# Side-chain preferences at a nanobody interface with a TonB-dependent receptor

The target is a TonB-dependent receptor from Microcoleaceae.

Target sequence: MTFAAERSWNFEIGLESSWLDDRLGVNLAAFYNPVDDYQVVSFDPASLLPVEIVNADASISGFELEVRATPFDGFDITAGFGLTDASFIDYPDRPDLEGNALPFAPEFTYNLGLQYRSPSGIFGRIELAGLGTTFYEETNTLRQDPYAIVNARLGYEFDQYGVYLFANNLFDTEYTTFQFSSFGGTTIGLYGVPATFGIQFRARF

Starting nanobody, numbered sequentially along the chain: QVQLQESGGGLVQAGGSLRLSCAASGSIFGFYAMTWYRQAPGKQREWVATMNQLGVTLYASSVEGRFTLSRDNAKNTVYLQMNSLKPEDTAVYYCNLQSPRGNYWGQGTQVTVSS

In silico complex, binder last:
């Protein structure tokens, strides 16, 4: 059941494949998603008050690729790539915004996950996730340039227990989660989480 | 195709807490927003809280300060921690995912707060 104000259609063509006794999966999709009265909760950059975009139609189209592989027991690979064109198409009250990117809709995304779990209990995981340009508001004035985050985890698992060392945002990449304009026109950004490191203990009963 | 599964609903006394989960299964590589809605019997569906892909959270005034969104990216799961529950929070809670490939809804989970 959709919320009453937004109407959309989803058109998709795709291929889902599995190879080598499910040790390799490759999924592809191309999609087209026209939306009448697009509704995303957005922020007025000057006031930080939530605004609802009204009387705007949007189009979201693109391509996604997903790969999963298990080259040998205990070693798992996941990878993904998405490319999207998400933009305003018909915006009668603001025709100057037609063609602008939708807020909070990255132009592309990618990720890679490498994980190893040995029979002896050694565990390792590396994750990479990246985003393309993302705009924070409908005028496309405030943006986050492309960035990538790397996370890592190394541990030992035995019986129902586990001990892990971890790093989140291992390379301390700076990125913002939000930007706004203050009085006087100064741009102010809220930073994402910096590099963090720790130890985790886990027990399952 | 993406499917959403809500869990964590139930019966709780006023002042209590519940943690709702919305787990996405299937292939997703990104989303624009994950949103909780709720619908009480005989009422229109009401927006509760939203988290976008960049982690920006926004709450309805009726729940701000009591409800908290969080997520676990490794599990493709968003959580709604509901504290200080009131009888007026009684509703079916729905999870919604807006993504480039479509707009997905879960089946809903019942939350009942007794006085």
């Amino acid at each position: 059941m959709t919320f009453a104000a937004e109407r959309s259609w989803n058109f998709e063509i795709g291929l889902e494949s599995s190879w080598l006794d499910d040790r390799l999966g490759v999924n592809l999709a191309a999609f087209y998603n026209p939306v009448d009265d697009y509704q995303v909760v957005s922020f007025d950059p000057a006031s930080l008050l939530p605004v609802e975009i009204v009387n705007a139609d949007a189009s979201i189209s693109g391509f996604e690729l997903e790969v999963r592989a298990t080259p040998f027991d205990g070693f798992d690979i996941t990878a993904g790539f998405g490319l999207t064109d998400a933009s305003f198409i018909d915006y009668p009250d603001r025709p100057d915004l037609e063609g602008n990117a939708l807020p909070f809709a990255p132009e592309f995304t990618y990720n890679l996950g490498l994980q190893y779990r040995s029979p002896s209990g050694i565990f390792g995981r590396i994750e990479l996730a990246g985003l393309g340009t993302t705009f924070y508001e409908e005028t496309n004035t405030l943006r986050q340039d492309p960035y990538a985050i790397v996370n890592a985890r190394l541990g030992y698992e035995f019986d129902q227990y586990g001990v892990y060392l971890f790093a989140n945002n291992l390379f301390d990449t700076e990125y913002t989660t939000f930007q706004f304009s203050s009085f006087g026109g100064t741009t102010i950004g809220l930073y994402g989480v910096p590099a963090t490191f720790g130890i985790q203990f886990r027990a399952r009963f | 195709q993406v499917q959403l599964q809500e869990s964590g609903g139930g019966l709780v006394q006023a002042g209590g807490s519940l943690r709702l989960s919305c787990a996405a299964s299937g292939s997703i590589f990104g989303f624009y927003a994950m949103t909780w809605y709720r619908q009480a019997p005989g009422k229109q569906r009401e927006w509760v809280a939203t988290m976008n892909q960049l982690g920006v959270t926004l709450y309805a005034s009726s729940v701000e300060g009591r409800f908290t969104l969080s997520r676990d990216n490794a599990k493709n799961t968003v959580y709604l921690q509901m504290n200080s529950l009131k009888p007026e929070d009684t509703a079916v809670y729905y999870c919604n995912l807006q993504s480039p490939r479509g707009n997905y809804w879960g089946q809903g989970t019942q939350v009942t707060v007794s006085s």

All structures and binding effects described here are predicted by computation, and none is measured.

## CDR2 and the CDR3 arginine

For N52W+R101N, the predicted outcome is a loss of affinity relative to the starting design, which remains the current lead. There, binder Asn52 in CDR2 rests against target Phe104, while binder Arg101 in CDR3 forms salt bridges with target Glu12 and Glu64 and lies against Phe31. The variant cannot be placed reliably on the target. Asparagine lacks the charge needed for those bridges, and tryptophan may be too bulky at position 52, so either swap could be responsible.

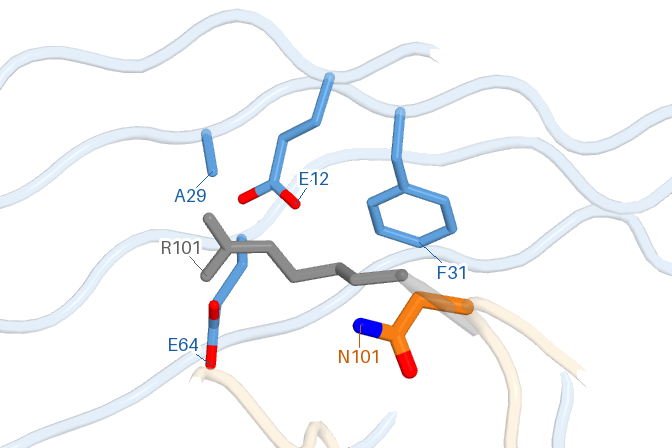
The R101N swap, with the old side chain in gray, the new one in orange, and target Glu12, Ala29, Phe31 and Glu64 in blue. Here and below, any dashes link polar atoms that lie close in one sampled model; the text counts only contacts that most of the models share.

With N52R, computed binding is improved, and this variant becomes the current lead. Binder Arg52 keeps the contact with target Phe104 and adds a hydrogen bond to the backbone of target Thr177. Nearby, binder Leu54 leaves target Phe104, Thr134 and Tyr136 for Tyr147. Arginine's length and flat, charged tip plausibly suit a site beside an aromatic ring.

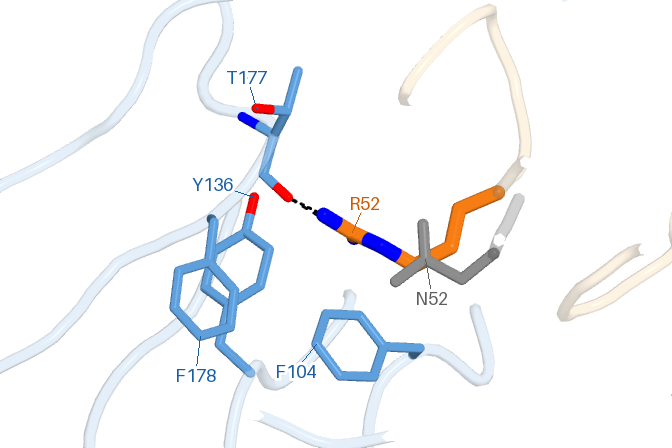
The N52R swap with target Phe104, Tyr136, Thr177 and Phe178.

## CDR1 and its neighboring loops

The modeled complex suggests that G30A leaves binding about the same, and the swap is not kept. Binder Gly30 only grazes target Thr109, and alanine finds no consistent partner, as befits a peripheral position. Small rearrangements occur around it, including a new contact between binder Ile28 and target Glu66 and a lost one between binder Phe29 and target Asn111.

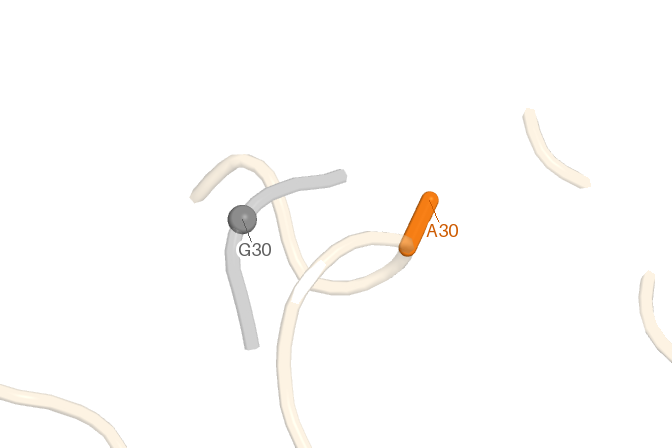
The G30A swap, with the old binder laid onto the new pose and no target residue near enough to draw.

For T35L+R101Y, the prediction is a large loss of affinity, so the current lead stands. Binder Thr35 has no stable contact with the target, whereas Arg101 pairs with both target glutamates and bonds through its backbone to target Asn33. No dependable pose emerges for the variant. Neutral tyrosine cannot replace the salt bridges, which is a likely cause, although leucine at position 35 might also disturb the nanobody itself.

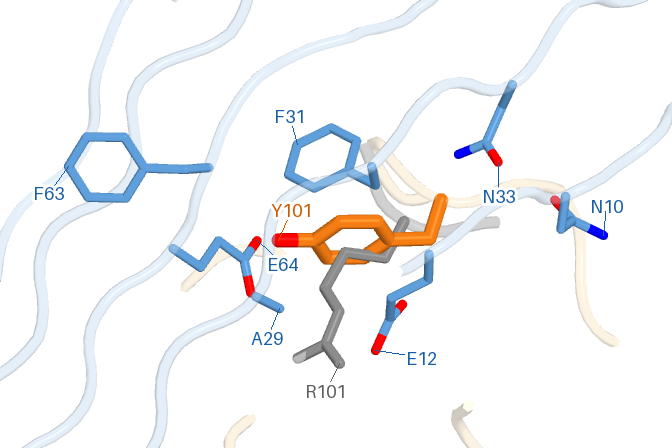
The R101Y swap laid onto the earlier pose, near target Glu12, Phe31, Asn33 and Glu64.

With Y32F+L54Q, predicted binding is weakened relative to the current lead, and neither swap is kept. Binder residue 32 retains target Ala105 but exchanges Pro106 for Ile60 and Thr84. Binder Leu54 lies against target Leu131 and Tyr147, whereas glutamine hydrogen-bonds to Thr134 instead. Binder Arg52 also loses its bond to target Thr177. The new contacts apparently fail to compensate, but the cost cannot be assigned to one swap.

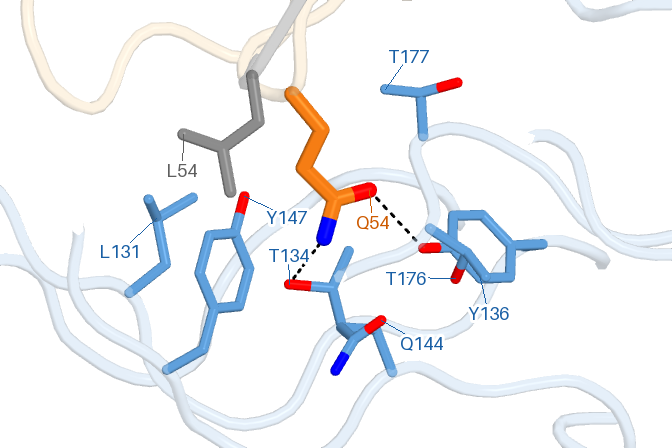
The L54Q swap, with the old binder laid onto the new pose, near target Leu131, Thr134, Tyr136 and Tyr147.

Modeling suggests that Y32W+V56Q tightens binding, and both swaps enter the current lead. Where binder Tyr32 touches target Ala105 and Pro106, the larger tryptophan spans Ile60, Ala86 and Ala105. Binder Gln56 keeps valine's contact with target Thr177 and also reaches Phe178, while the hydrogen bond from binder Arg52 moves to the backbone of target Val41. A broad indole seems well suited to covering aliphatic side chains, though the gain belongs to the pair.

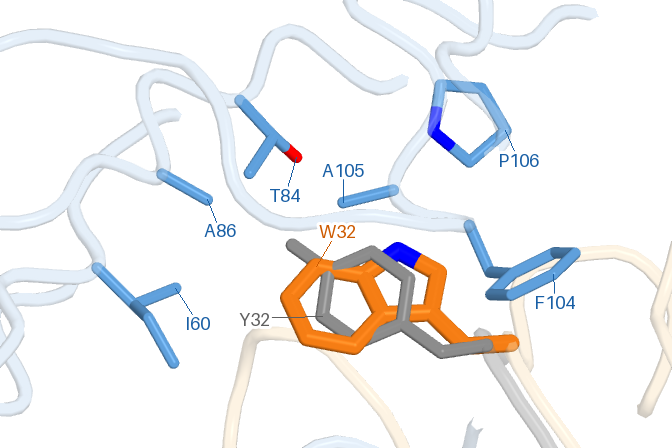
The Y32W swap with target Ile60, Thr84, Ala86, Phe104, Ala105 and Pro106.

For Q53L+R101L, the expected outcome is a large loss of affinity, and the variant is set aside. In the current lead, binder Gln53 contacts target Pro106 and Leu131, and binder Arg101 still bridges the target glutamates. The variant's placement is too uncertain to assign contacts. Leucine, like asparagine and tyrosine, removes the charge at position 101, which suggests a shared cause, although each comes with a second swap.

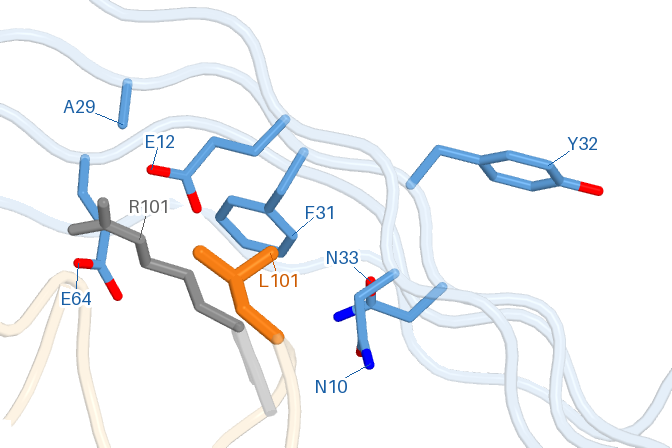
The R101L swap laid onto the earlier pose, near target Glu12, Phe31, Asn33 and Glu64.

## CDR2 and the surface around target Phe104 and Thr177

With L54T+Q56F, computed binding is improved, and both swaps are carried forward. Binder Leu54 sits among target Leu131, Thr134, Tyr136 and Tyr147, whereas threonine settles against Thr177 and hydrogen-bonds to its backbone. Binder Phe56 retains target Thr177 and Phe178 and adds Phe104 and Leu190. The two appear to divide the work, with a small polar residue securing the backbone and a ring covering a hydrophobic patch.

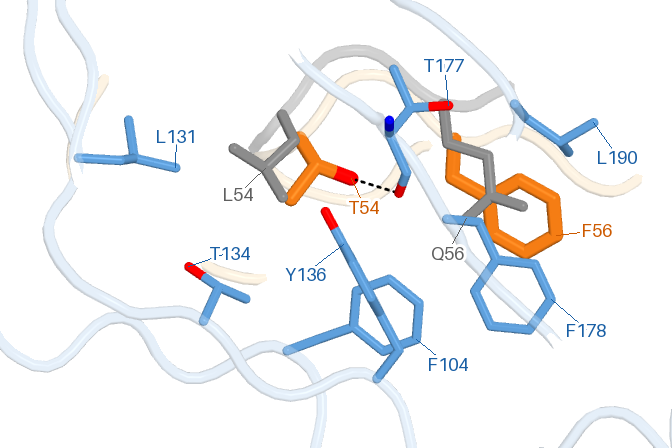
The L54T+Q56F swaps with target residues including Phe104, Leu131, Thr177, Phe178 and Leu190.

The model suggests that R52N+F56Q greatly loosens binding, so the current lead is unchanged. Binder Arg52 and Phe56 both lean on target Phe104, and the variant has no trustworthy pose without them. Returning both to polar amides probably weakens the hold on this aromatic patch from two sides.

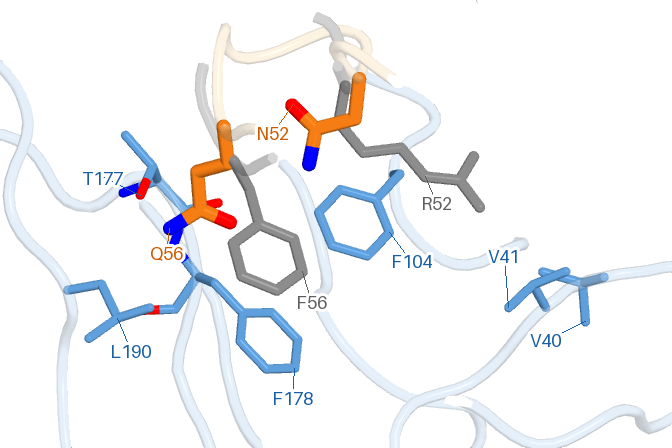
The R52N+F56Q swaps laid onto the earlier pose, near target Val41, Phe104, Thr177, Phe178 and Leu190.

For T54L alone, the predicted outcome is a loss of affinity, and threonine stays. Leucine touches target Leu131, Tyr136 and Tyr147 as well as Thr177, but the hydrogen bond to the Thr177 backbone disappears. This isolates a benefit of binder Thr54 and suggests that a well-placed hydroxyl is worth more here than wider nonpolar contact.

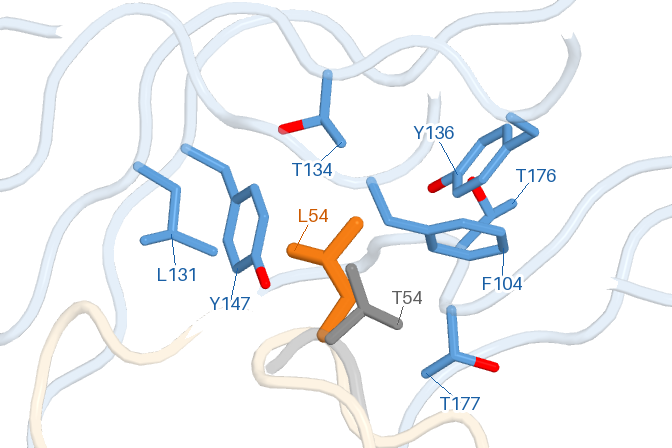
The T54L swap with target residues including Leu131, Tyr136, Tyr147 and Thr177.

With R52N alone, predicted binding is weakened, and arginine is retained. Both side chains contact target Phe104, so the local contacts do not explain the difference. The pose shifts, however: binder Phe29 loses target Tyr110, Ala129 and Leu131, while binder Trp32 gains target Phe104 and Pro106. Arginine may therefore help set the orientation of the nanobody.

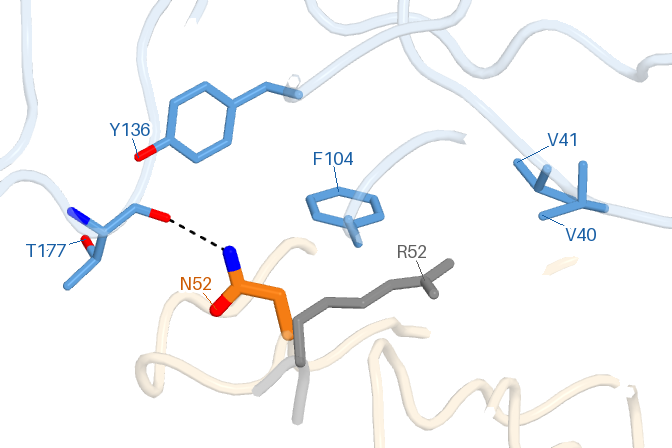
The R52N swap with target Val40, Val41, Phe104, Tyr136 and Thr177.

The modeled complex suggests that G55Y+F56Q loosens binding sharply, and the variant is dropped. Binder Gly55 merely brushes target Thr177, whereas tyrosine hydrogen-bonds to target Glu127. Binder Gln56, however, keeps only target Thr177, and in a shifted pose binder Phe29 loses target Thr109, Ala129 and Leu131. The new bond seems a poor exchange for nonpolar contact in two loops, though either swap could drive the shift.

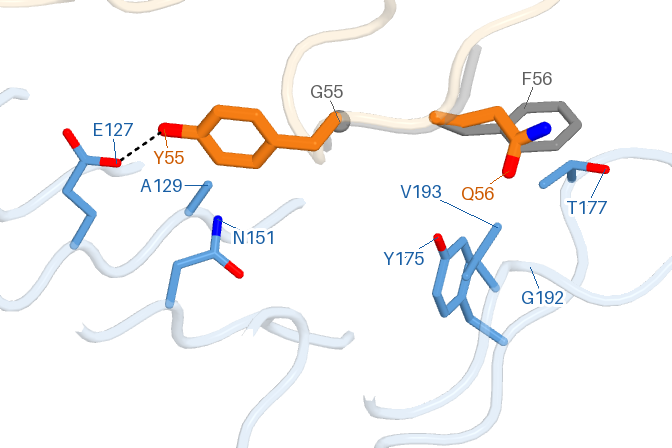
The G55Y+F56Q swaps, with the old binder laid onto the new pose, near target Glu127, Ala129, Tyr175 and Thr177.

For R52N+T54L, the prediction is a large loss of affinity, and the current lead stands. Binder residue 54 again trades its hydrogen bond for broader packing, and binder Phe56 loses target Phe104. Binder Asn52 still touches that ring and now bonds to the backbone of target Thr177, without rescuing the variant. The two individually unfavorable swaps appear to compound, and such a bond from position 52 is unlikely by itself to explain arginine's earlier advantage.

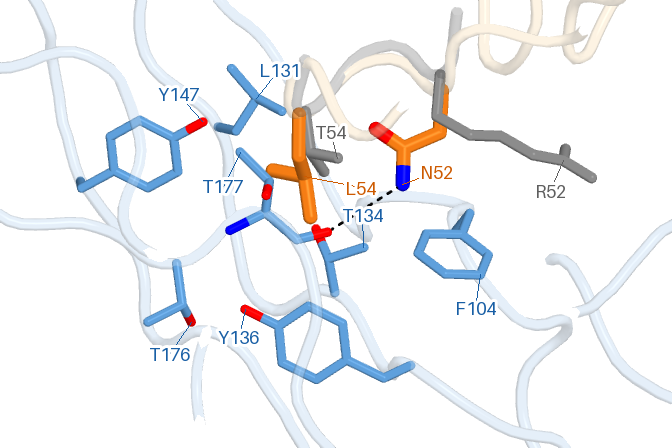
The R52N+T54L swaps with target residues including Phe104, Thr134, Tyr136, Tyr147 and Thr177.

## The start of CDR1, together with CDR2

With S27H+T54L, computed binding is much weakened, and neither swap is kept. Binder Ser27 scarcely reaches target Glu66, whereas histidine hydrogen-bonds to it and contacts target Glu16 and Asn27. Meanwhile, binder Leu54 leaves target Thr177 for Leu131 and Tyr147, binder Phe29 loses target Ala129 and Leu131, and binder Phe56 loses target Phe104. T54L is unfavorable alone, and histidine may add to the cost by drawing CDR1 out of position.

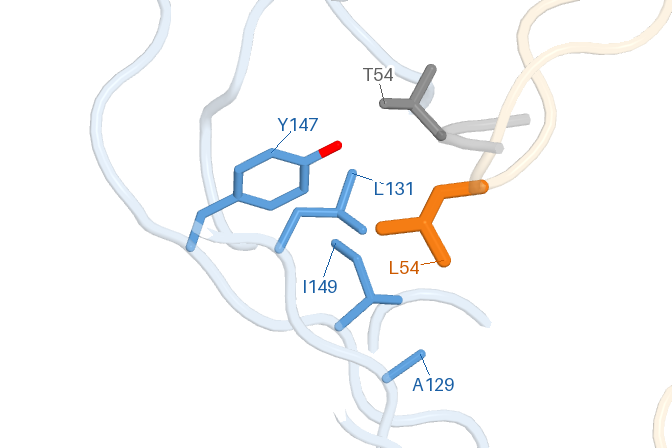
The T54L swap, with the old binder laid onto the new pose, near target Ala129, Leu131, Tyr147 and Ile149.

Modeling suggests that F29M+F56E greatly loosens binding, leaving the current lead in place. Binder Phe29 spreads across target Thr109, Tyr110, Asn111, Ala129 and Leu131, of which methionine retains only Asn111. Binder Glu56 keeps only target Thr177, and binder Thr54 loses its hydrogen bond. A flexible chain probably covers the strands less well than a ring, and a carboxylate is costly to bury among hydrophobic residues, but these effects are not separated.

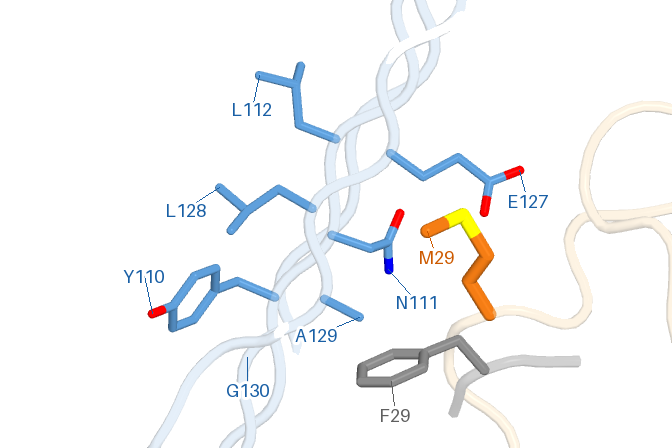
The F29M swap with target residues including Tyr110, Asn111 and Ala129.

For S27R+L58P, the predicted outcome is essentially no change in affinity, and the swaps are not adopted. Binder Arg27 turns serine's marginal contact with target Glu66 into a salt bridge, but approaches the like charge of target Arg68. Binder Leu58 only skims target Pro50, whereas proline meets target Phe43. Binder Phe29 gains target Glu64 but loses Thr109, Tyr110 and Ala129, so gains and losses may cancel.

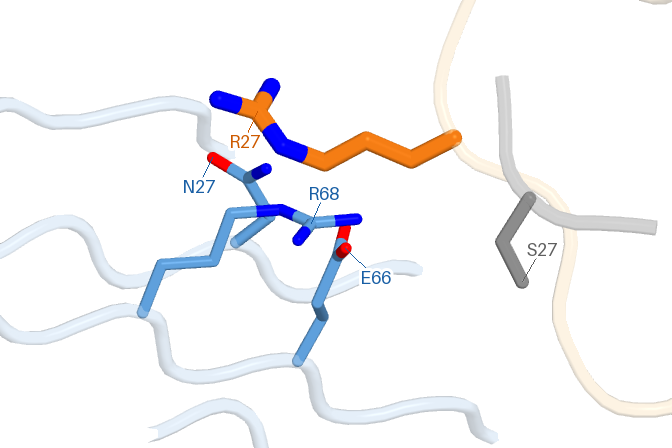
The S27R swap, with the old binder laid onto the new pose, near target Asn27, Glu66 and Arg68.

## The interface as a whole

The best design overall is: QVQLQESGGGLVQAGGSLRLSCAASGSIFGFWAMTWYRQAPGKQREWVATMRQTGFTLYASSVEGRFTLSRDNAKNTVYLQMNSLKPEDTAVYYCNLQSPRGNYWGQGTQVTVSS

It differs from the start by Y32W+N52R+L54T+V56F and is predicted to bind far better, with moderate confidence in the modeled interface.

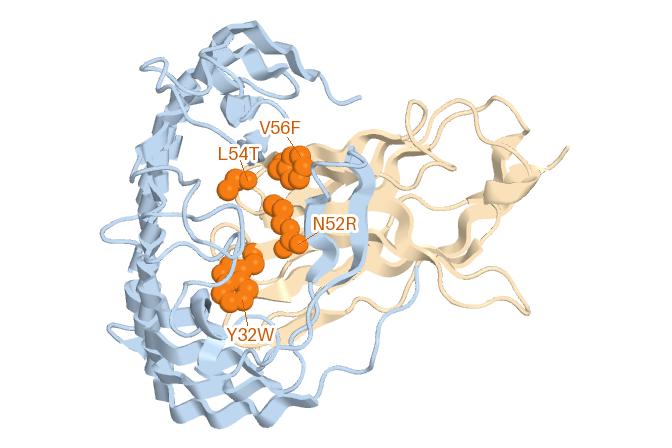
The whole final complex, with the target in pale blue, the binder in pale orange and the side chains that differ from the start as orange spheres.

The predictions favor aromatic side chains on three largely nonpolar surfaces: binder Phe29 on the target strands around Tyr110 and Ala129, binder Trp32 over target Ile60, Thr84, Ala86 and Ala105, and binder Phe56 against target Phe104, Phe178 and Leu190. They also favor a positive charge at binder position 101, facing target Glu12 and Glu64. These preferences are inferred from paired swaps. Single swaps directly support binder Arg52 over asparagine beside target Phe104, and the small, hydrogen-bonding binder Thr54 over leucine at target Thr177. Binder Gln53 and Pro100 supply further contacts whose individual value is untested.

The predictions disfavor variants that neutralize binder position 101 or replace the ring at position 56 with a polar or acidic side chain. New polar contacts from binder positions 27 or 55 bring no predicted gain in the combinations tried, each of which also pulls Phe29 off part of its surface. An added contact appears worth pursuing only if the aromatic anchors stay seated.